Side-chain replacements in a minibinder against an RNA polymerase sigma subunit

The starting design was a 75-residue minibinder that laid two helices against a helical stretch of its target, an RNA polymerase sigma subunit from Betaproteobacteria.

Target: MNDDSTLARFEAAVLAHLDAAWRLARWHLGNDAAAQDAVQEACVKALRAFESRTGPSAKAWFLAVVRNACIDALRERKRHGREEAFDEEMHSAPEAGTPENPEDSAVRASDARWLRAEIARLPAEFREVVLLRELEELSYKEISAIVKVPIGTVMSRLSRGRDLLAVRLRADERRRPG

Starting binder: SSGGGEDDEALEKLKKDAKETLERDYKAQLEELKPIVDDAYGDDASQKEKDEAYERAKKRTKKSYEDSIEAVDNM

Predicted complex (target, then binder):
Amino acid sequence: MNDDSTLARFEAAVLAHLDAAWRLARWHLGNDAAAQDAVQEACVKALRAFESRTGPSAKAWFLAVVRNACIDALRERKRHGREEAFDEEMHSAPEAGTPENPEDSAVRASDARWLRAEIARLPAEFREVVLLRELEELSYKEISAIVKVPIGTVMSRLSRGRDLLAVRLRADERRRPG
Amino acid sequence: SSGGGEDDEALEKLKKDAKETLERDYKAQLEELKPIVDDAYGDDASQKEKDEAYERAKKRTKKSYEDSIEAVDNM
Repeated sequence: MNDDSTLARFEAAVLAHLDAAWRLARWHLGNDAAAQDAVQEACVKALRAFESRTGPSAKAWFLAVVRNACIDALRERKRHGREEAFDEEMHSAPEAGTPENPEDSAVRASDARWLRAEIARLPAEFREVVLLRELEELSYKEISAIVKVPIGTVMSRLSRGRDLLAVRLRADERRRPG
Repeated sequence: SSGGGEDDEALEKLKKDAKETLERDYKAQLEELKPIVDDAYGDDASQKEKDEAYERAKKRTKKSYEDSIEAVDNM
């Protein structure tokens, strides 16, 4: 039995993307404890299914497992008639190091805090594709596989999310002193 | 025997379906822009400012749609 070989391949192909998994789960669930639980469940499920995985890439496949765990957690929350508070402070806090691609949307640190807050306010389906595209640099095909919608829908959700952000940014700039 | 033809038909259907979705959503997106601009700019913005913002948003939306169609064509 090559359990050590399977684990090594799993670590190399999947656990290299834990930072992406954390970001995705935090955005879906709105607090660190819930995100930690979802990522842990996703890791267990991913290890069990690693040899039978399909899809365009190990990253996209793993993030789909993470997304499913987050959706399951949100459904469980609703089934018990409880809504955990969305942690606005977690999404509003400035993030150390800006991984943003300068060509697409270069922003200063204060604009980065504003942008994160506005992304958090997007409808969930627009927010999800914006995050996967802009922060995780995934292709349209990879995003389609993660969120389980056709490529055309991915593209249109990106356009709608970007439009909302662009309009709100210009309106905010209009109000700013100096 | 006809692998090339069947693959071409499947790809063309995928492109057609994507373009139909993009066009439908583009039309819906245009209808959403004015409320979005009105909400973001608020009551203290002049109608001229809102009209200018709306025209900018329409232009951005059209460009994004055209870029998406081109990306589909290049699949």

Residues numbered up to 75 are the binder's, and those from 140 onward are the target's. The first helix ran along the site from Gly152 to Arg175, while the second returned past Arg174, Asp163 and Met155. All structures and outcomes here came from prediction, and none was measured at the bench. Each mutant was compared with its parent, the best design up to that point.

1. Ile36, which lay against target Leu164 and Val167 from the first helix, was changed to Pro. The mutant was predicted to bind better and became the parent. Pro36 kept only Leu164, and Gln29 left Ser159, while Arg60 and Ser64 made new contacts with Asp163. Proline can bend a helix and may have reseated this one, but the contacts do not clearly explain the gain.

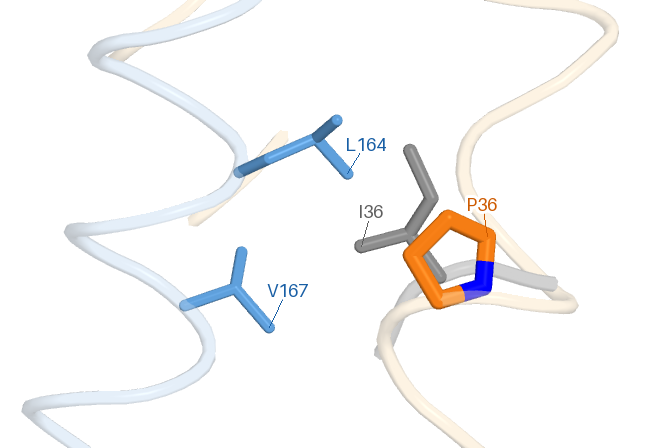
Ile36 to Pro beside Leu164 and Val167, with the old side chain gray, the new one orange and target residues blue. Dashes in these pictures mark polar contacts in a single prediction; the text counts only contacts that most of the models share.

2. Next came Leu14 to Glu, Ser68 to Phe and Asp73 to Glu. Of the old residues only Ser68 reached the target, grazing Met155 and Ser159. The set was predicted to be advantageous and was carried forward. Phe68 settled against Tyr140, Met155, Leu158 and Ser159, Glu14 brushed Ile151, and Glu73 made no lasting contact. A ring covering that largely hydrophobic patch was a plausible benefit, though its share was not isolated.

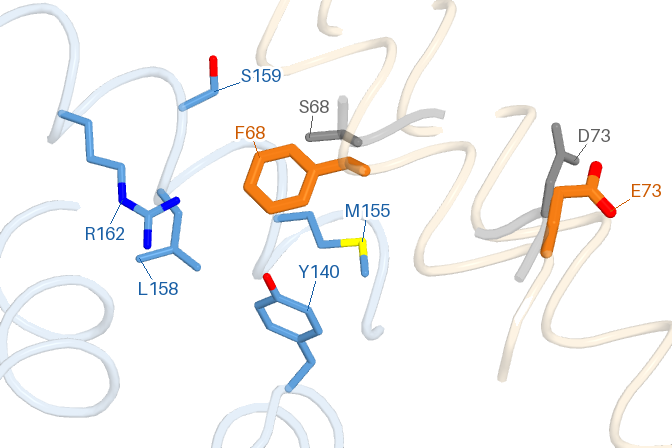
Ser68 to Phe and Asp73 to Glu, with target Tyr140, Met155, Leu158 and Arg162.

3. Glu14, at the edge of target Ile151, was changed back to Leu. This was predicted to be damaging, so Glu stayed. Leu14 had no steady partner, and new hydrogen bonds from Gln29 and Thr61 did not compensate. Glu14 therefore seemed to contribute, for reasons its faint contact leaves unclear.

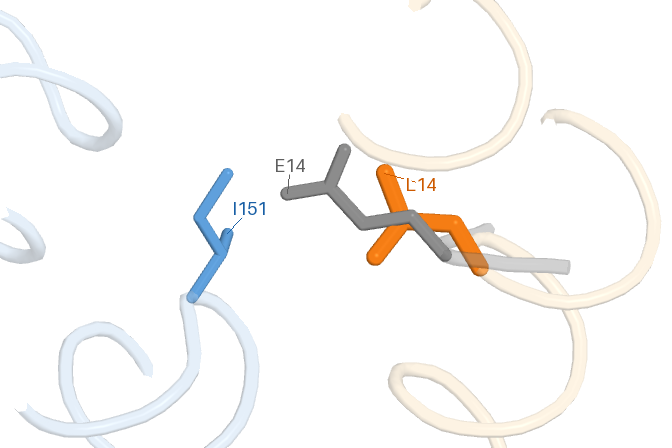
Glu14 to Leu near target Ile151.

4. Tyr41 to Met replaced a ring that rested on target Ala171 and Arg174, at a position whose backbone hydrogen-bonded to Arg175. The mutant was predicted to bind worse. Met41 touched only Arg174, which also took over the backbone bond, and Pro36 lost Leu164. The flexible chain probably covered this surface less well than tyrosine.

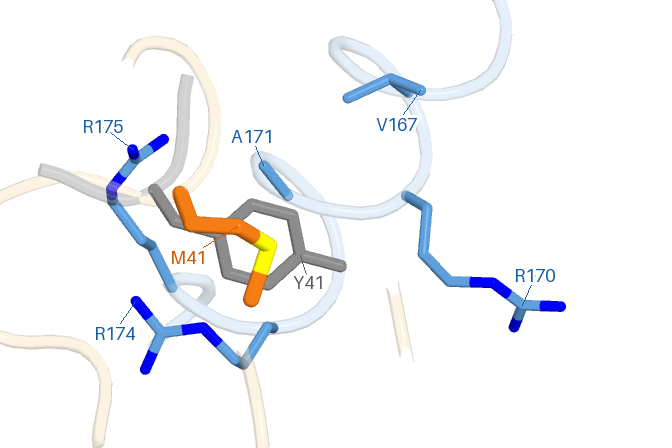
Tyr41 to Met, with target Ala171, Arg174 and Arg175.

5. Ala40 to Leu enlarged a residue that sat against target Val167 and Arg168, its backbone bonded to Arg175. The replacement was predicted to be damaging. Leu40 kept those partners and added Ala171, but Pro36 came away from Leu164, suggesting that the extra bulk propped the helices apart.

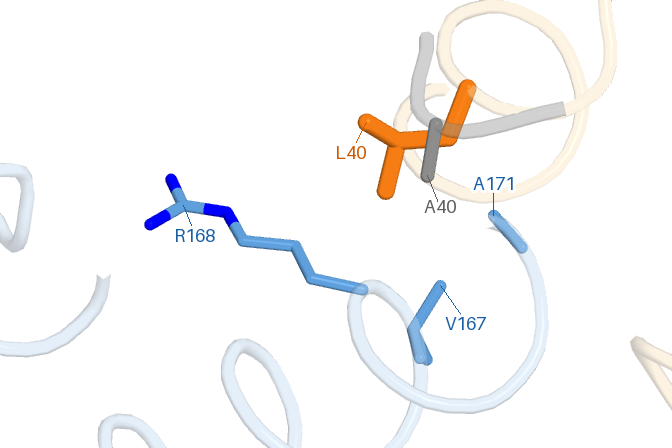
Ala40 to Leu among target Val167, Arg168 and Ala171.

6. Ser1 to Gly altered the binder's amino terminus, which had no regular contact with the target. It was predicted to be tolerated, and the parent was kept. The glycine likewise stayed clear of the interface.

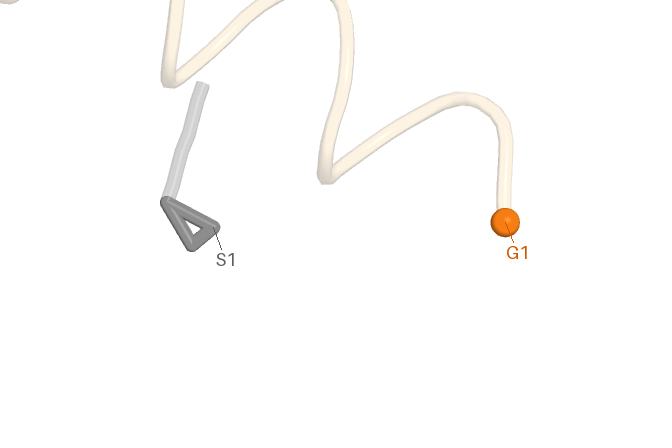
Ser1 to Gly, with the old binder laid onto the new pose and no target residue near enough to draw.

7. Leu22 to Ser, Gln29 to Met and Phe68 to Lys were combined. Leu22 and Phe68 had shared target Met155, while Gln29 hydrogen-bonded to Ser159 and leaned on Arg160. The mutant was predicted to bind far worse, and could not be placed reliably. Stripping hydrophobic cover from Met155 was a likely cause, although the lost glutamine may also have mattered.

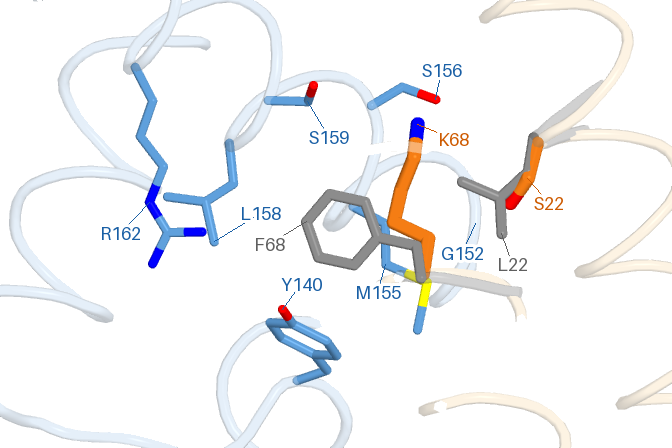
Phe68 to Lys and Leu22 to Ser around target Tyr140, Met155 and Leu158.

8. This mutant carried Gln29 to Tyr, Ala40 to Ser and Gly42 to Glu. Gln29 had engaged target Ser159 and Arg160, Ala40 had met Val167 and Arg168, and the loop residue Gly42 had skimmed Arg175. The combination was predicted to be severely damaging. With no trustworthy arrangement to inspect, no single replacement could be blamed.

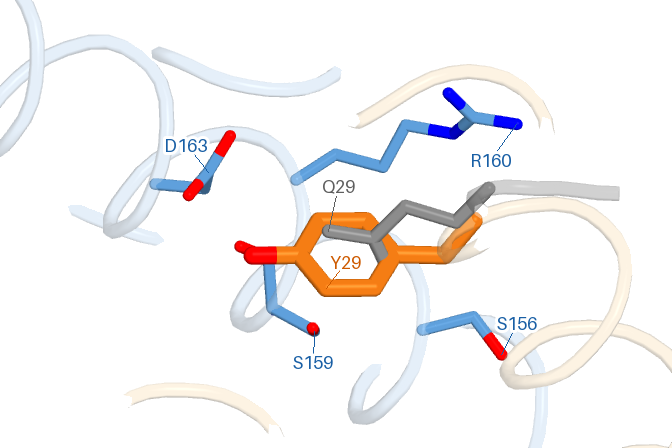
Gln29 to Tyr laid onto the earlier design's pose, with target Ser159, Arg160 and Asp163.

9. Glu32 to Gln, Pro36 to Thr and Ser64 to Met changed residues that had, respectively, formed a salt bridge with target Arg160, touched Leu164 and grazed Ser159. Together they were predicted to be tolerated, but were not adopted. Gln32 only brushed Arg160, Thr36 hydrogen-bonded to it and met Val167, and Met64 lay along Ser159 and Arg162. The new contacts may have offset the missing salt bridge.

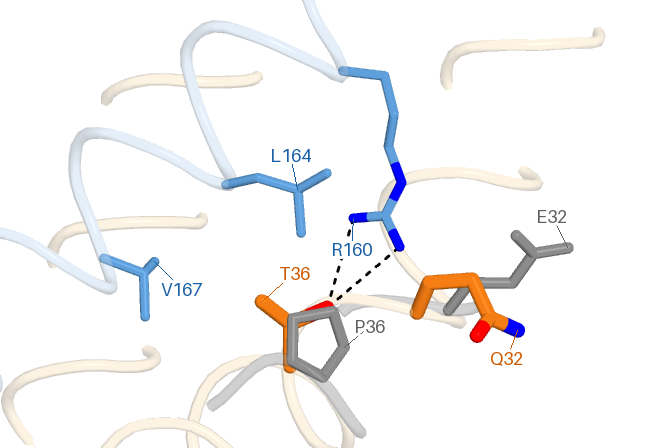
Pro36 to Thr and Glu32 to Gln, with target Arg160, Leu164 and Val167.

10. Gln29 to Glu came with Ala40 to Lys and Asp44 to Gly. Gln29 had bonded to target Ser159, Ala40 had adjoined Val167 and Arg168, and Asp44 had formed a salt bridge with Arg175. The mutant was predicted to bind much worse, with no dependable binding geometry. Adding a lysine and removing an acid near these arginines could have turned attraction into repulsion.

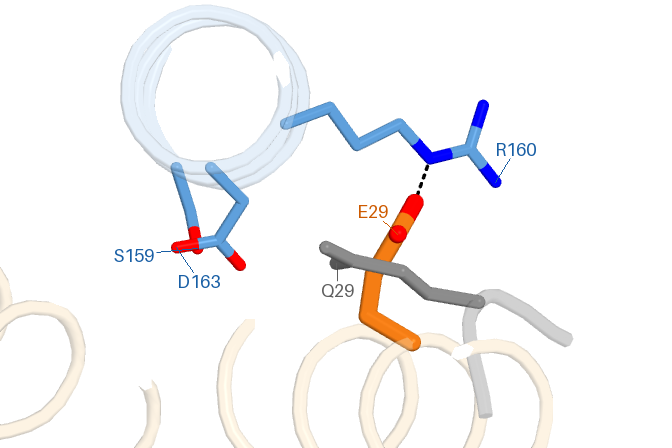
Gln29 to Glu beside target Ser159, Arg160 and Asp163.

11. Ala28, on the fringe of target Arg160, was changed to Val. Predicted binding was about the same, and the parent stood. Valine was just as marginal a neighbour, so the position appeared to have room to spare.

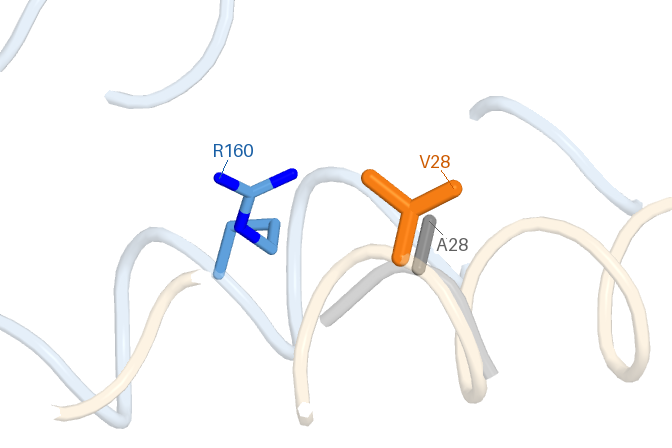
Ala28 to Val next to target Arg160.

12. Leu22 to Arg, Gln29 to Leu and Met75 to Lys replaced residues in contact with target Met155, Ser159 and Ile151, respectively. They were predicted to be highly damaging, and the binder's position became uncertain. Charges facing hydrophobic side chains probably fitted poorly, and leucine could not supply glutamine's hydrogen bond.

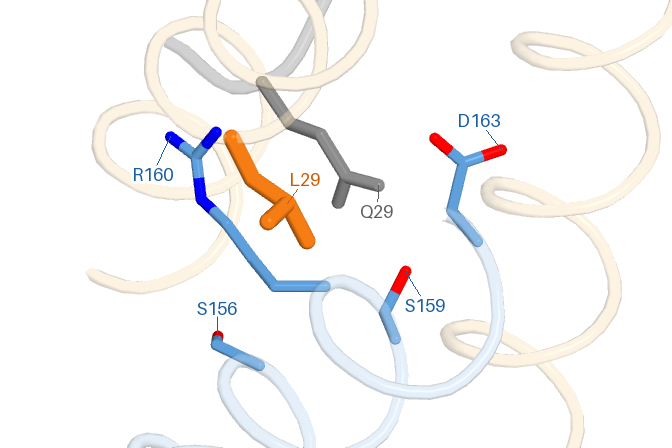
Gln29 to Leu laid onto the earlier design's pose, with target Ser159, Arg160 and Asp163.

13. Ser64 to Tyr put a large ring where serine had only just reached target Ser159. It was predicted to be tolerated without displacing the parent. Like methionine earlier, tyrosine lay against Ser159 and Arg162, suggesting that covering this polar surface earned little.

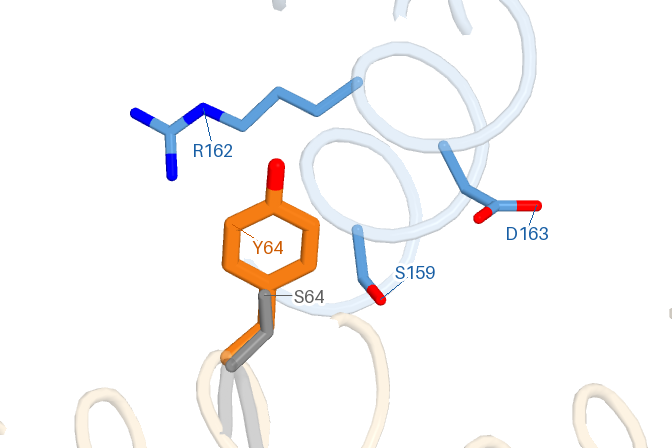
Ser64 to Tyr, with target Ser159, Arg162 and Asp163.

14. Gly42 to Pro, Glu49 to Lys and Phe68 to Met were made together. Gly42 had bordered target Arg175, Glu49 had paired with Arg174, and Phe68 had covered the Met155 patch. The mutant was predicted to bind far worse and gave no credible complex. Charge reversal, a stiffened loop and loss of the ring were all possible causes.

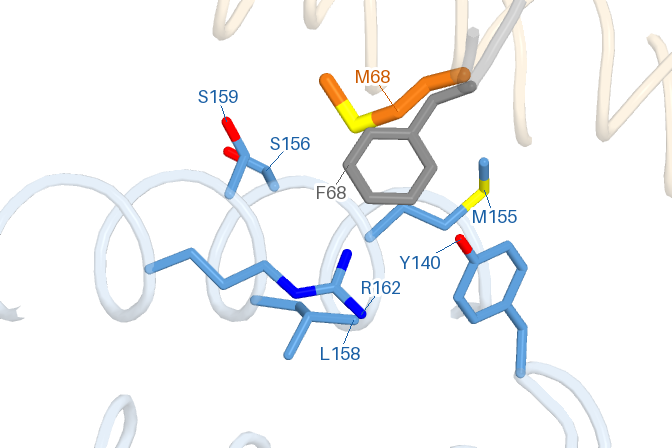
Phe68 to Met near target Tyr140, Met155 and Leu158.

15. Leu22 to Met, Phe68 to Leu and Ala71 to Glu all changed neighbours of target Met155; Phe68 and, faintly, Ala71 had also touched Tyr140. The set was predicted to be damaging. Met22 retained Met155 and Glu71 hydrogen-bonded to Tyr140, but Leu68 reached neither Tyr140 nor Leu158, and Gln29 swapped Ser159 for Asp163. Leucine may have underfilled the patch.

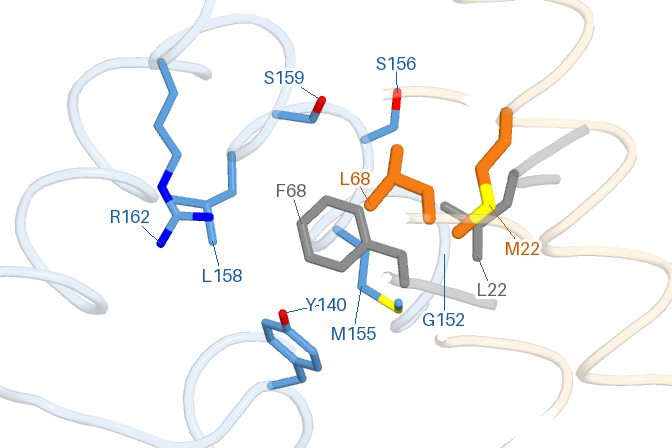
Phe68 to Leu and Leu22 to Met, with target Tyr140, Met155 and Leu158.

16. Glu14 to Lys accompanied Tyr41 to Phe and Phe68 to Tyr. The old residues had lain by target Ile151, by Ala171 and Arg174, and on the Met155 patch, respectively. This mutant was predicted to bind much worse, its placement unresolved. Both rings survived, so the trouble presumably lay in the charge reversal, the lost hydroxyl or the added one.

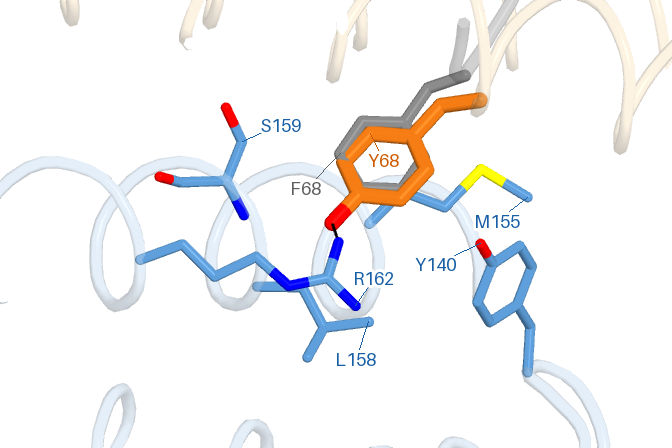
Phe68 to Tyr beside target Tyr140, Met155 and Leu158.

17. Thr21 to Gln, Asp25 to Tyr and Gln29 to Lys ran along one face of the first helix. Thr21 had touched target Gly152, while Asp25 and Gln29 had hydrogen-bonded to Ser156 and Ser159. The combination was predicted to be severely damaging, and no convincing complex emerged. Larger residues may have crowded this close approach, and lysine could have repelled Arg160.

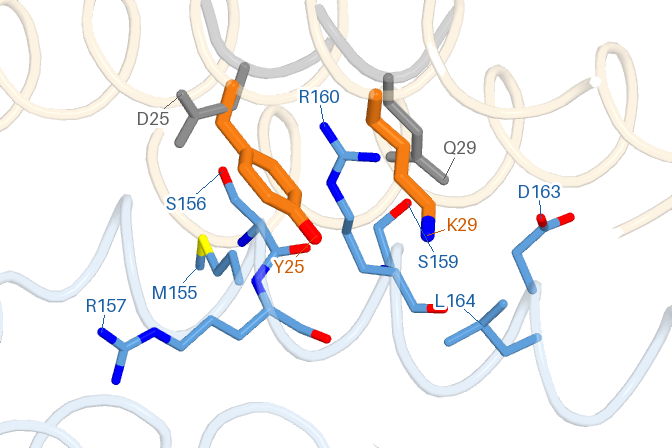
Gln29 to Lys and Asp25 to Tyr laid onto the earlier design's pose, with target Ser156, Ser159 and Arg160.

18. Gln29, the partner of target Ser159 and Arg160, was changed to Trp. The replacement was predicted to be tolerated, leaving the parent in place. Trp29 gave up Ser159 but lay against Arg160, Asp163 and Leu164 and hydrogen-bonded to Asp163. Glutamine was thus dispensable, perhaps because the indole offered both surface and a hydrogen-bond donor.

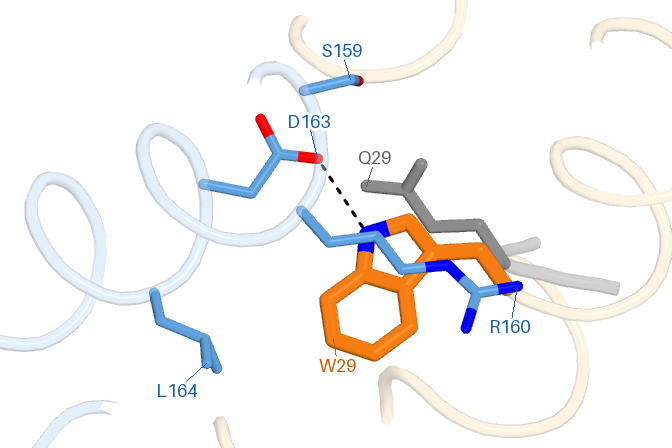
Gln29 to Trp among target Ser159, Arg160, Asp163 and Leu164.

The best design overall was mutant 2, carrying Leu14 to Glu, Ile36 to Pro, Ser68 to Phe and Asp73 to Glu. It was predicted to bind far better than the start, with a confidently modelled interface.

Final binder: SSGGGEDDEALEKEKKDAKETLERDYKAQLEELKPPVDDAYGDDASQKEKDEAYERAKKRTKKSYEDFIEAVENM

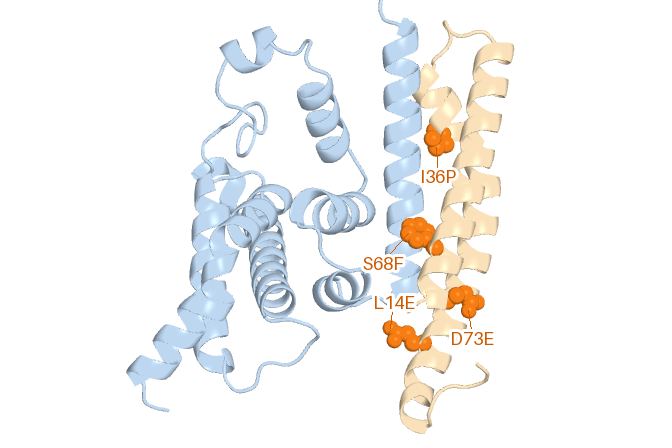
The final complex, with the target pale blue, the binder pale orange and side chains that differ from the start as orange spheres.

Against this target, the predictions favored hydrophobic cover at one end of the site: Phe68 over Tyr140, Met155 and Leu158, flanked by Leu22, Val72 and Met75. In the middle, they favored hydrogen-bonding side chains, with Asp25 facing Ser156 and Gln or Trp at position 29. Pro suited position 36 better than Ile, and Glu suited position 14 better than Leu. At the arginine-rich end, the preferred arrangement was a small Ala40, Tyr41 over Ala171 and Arg174, and acids at 44 and 49 paired with Arg175 and Arg174.

The predictions argued against bulk at 40 and methionine at 41, and found nothing to gain from enlarging 28 or 64. Replacing Phe68, putting charge in place of the hydrophobic residues around Met155 and placing lysine near the target's arginines also looked best avoided, though those warnings came only from combined replacements.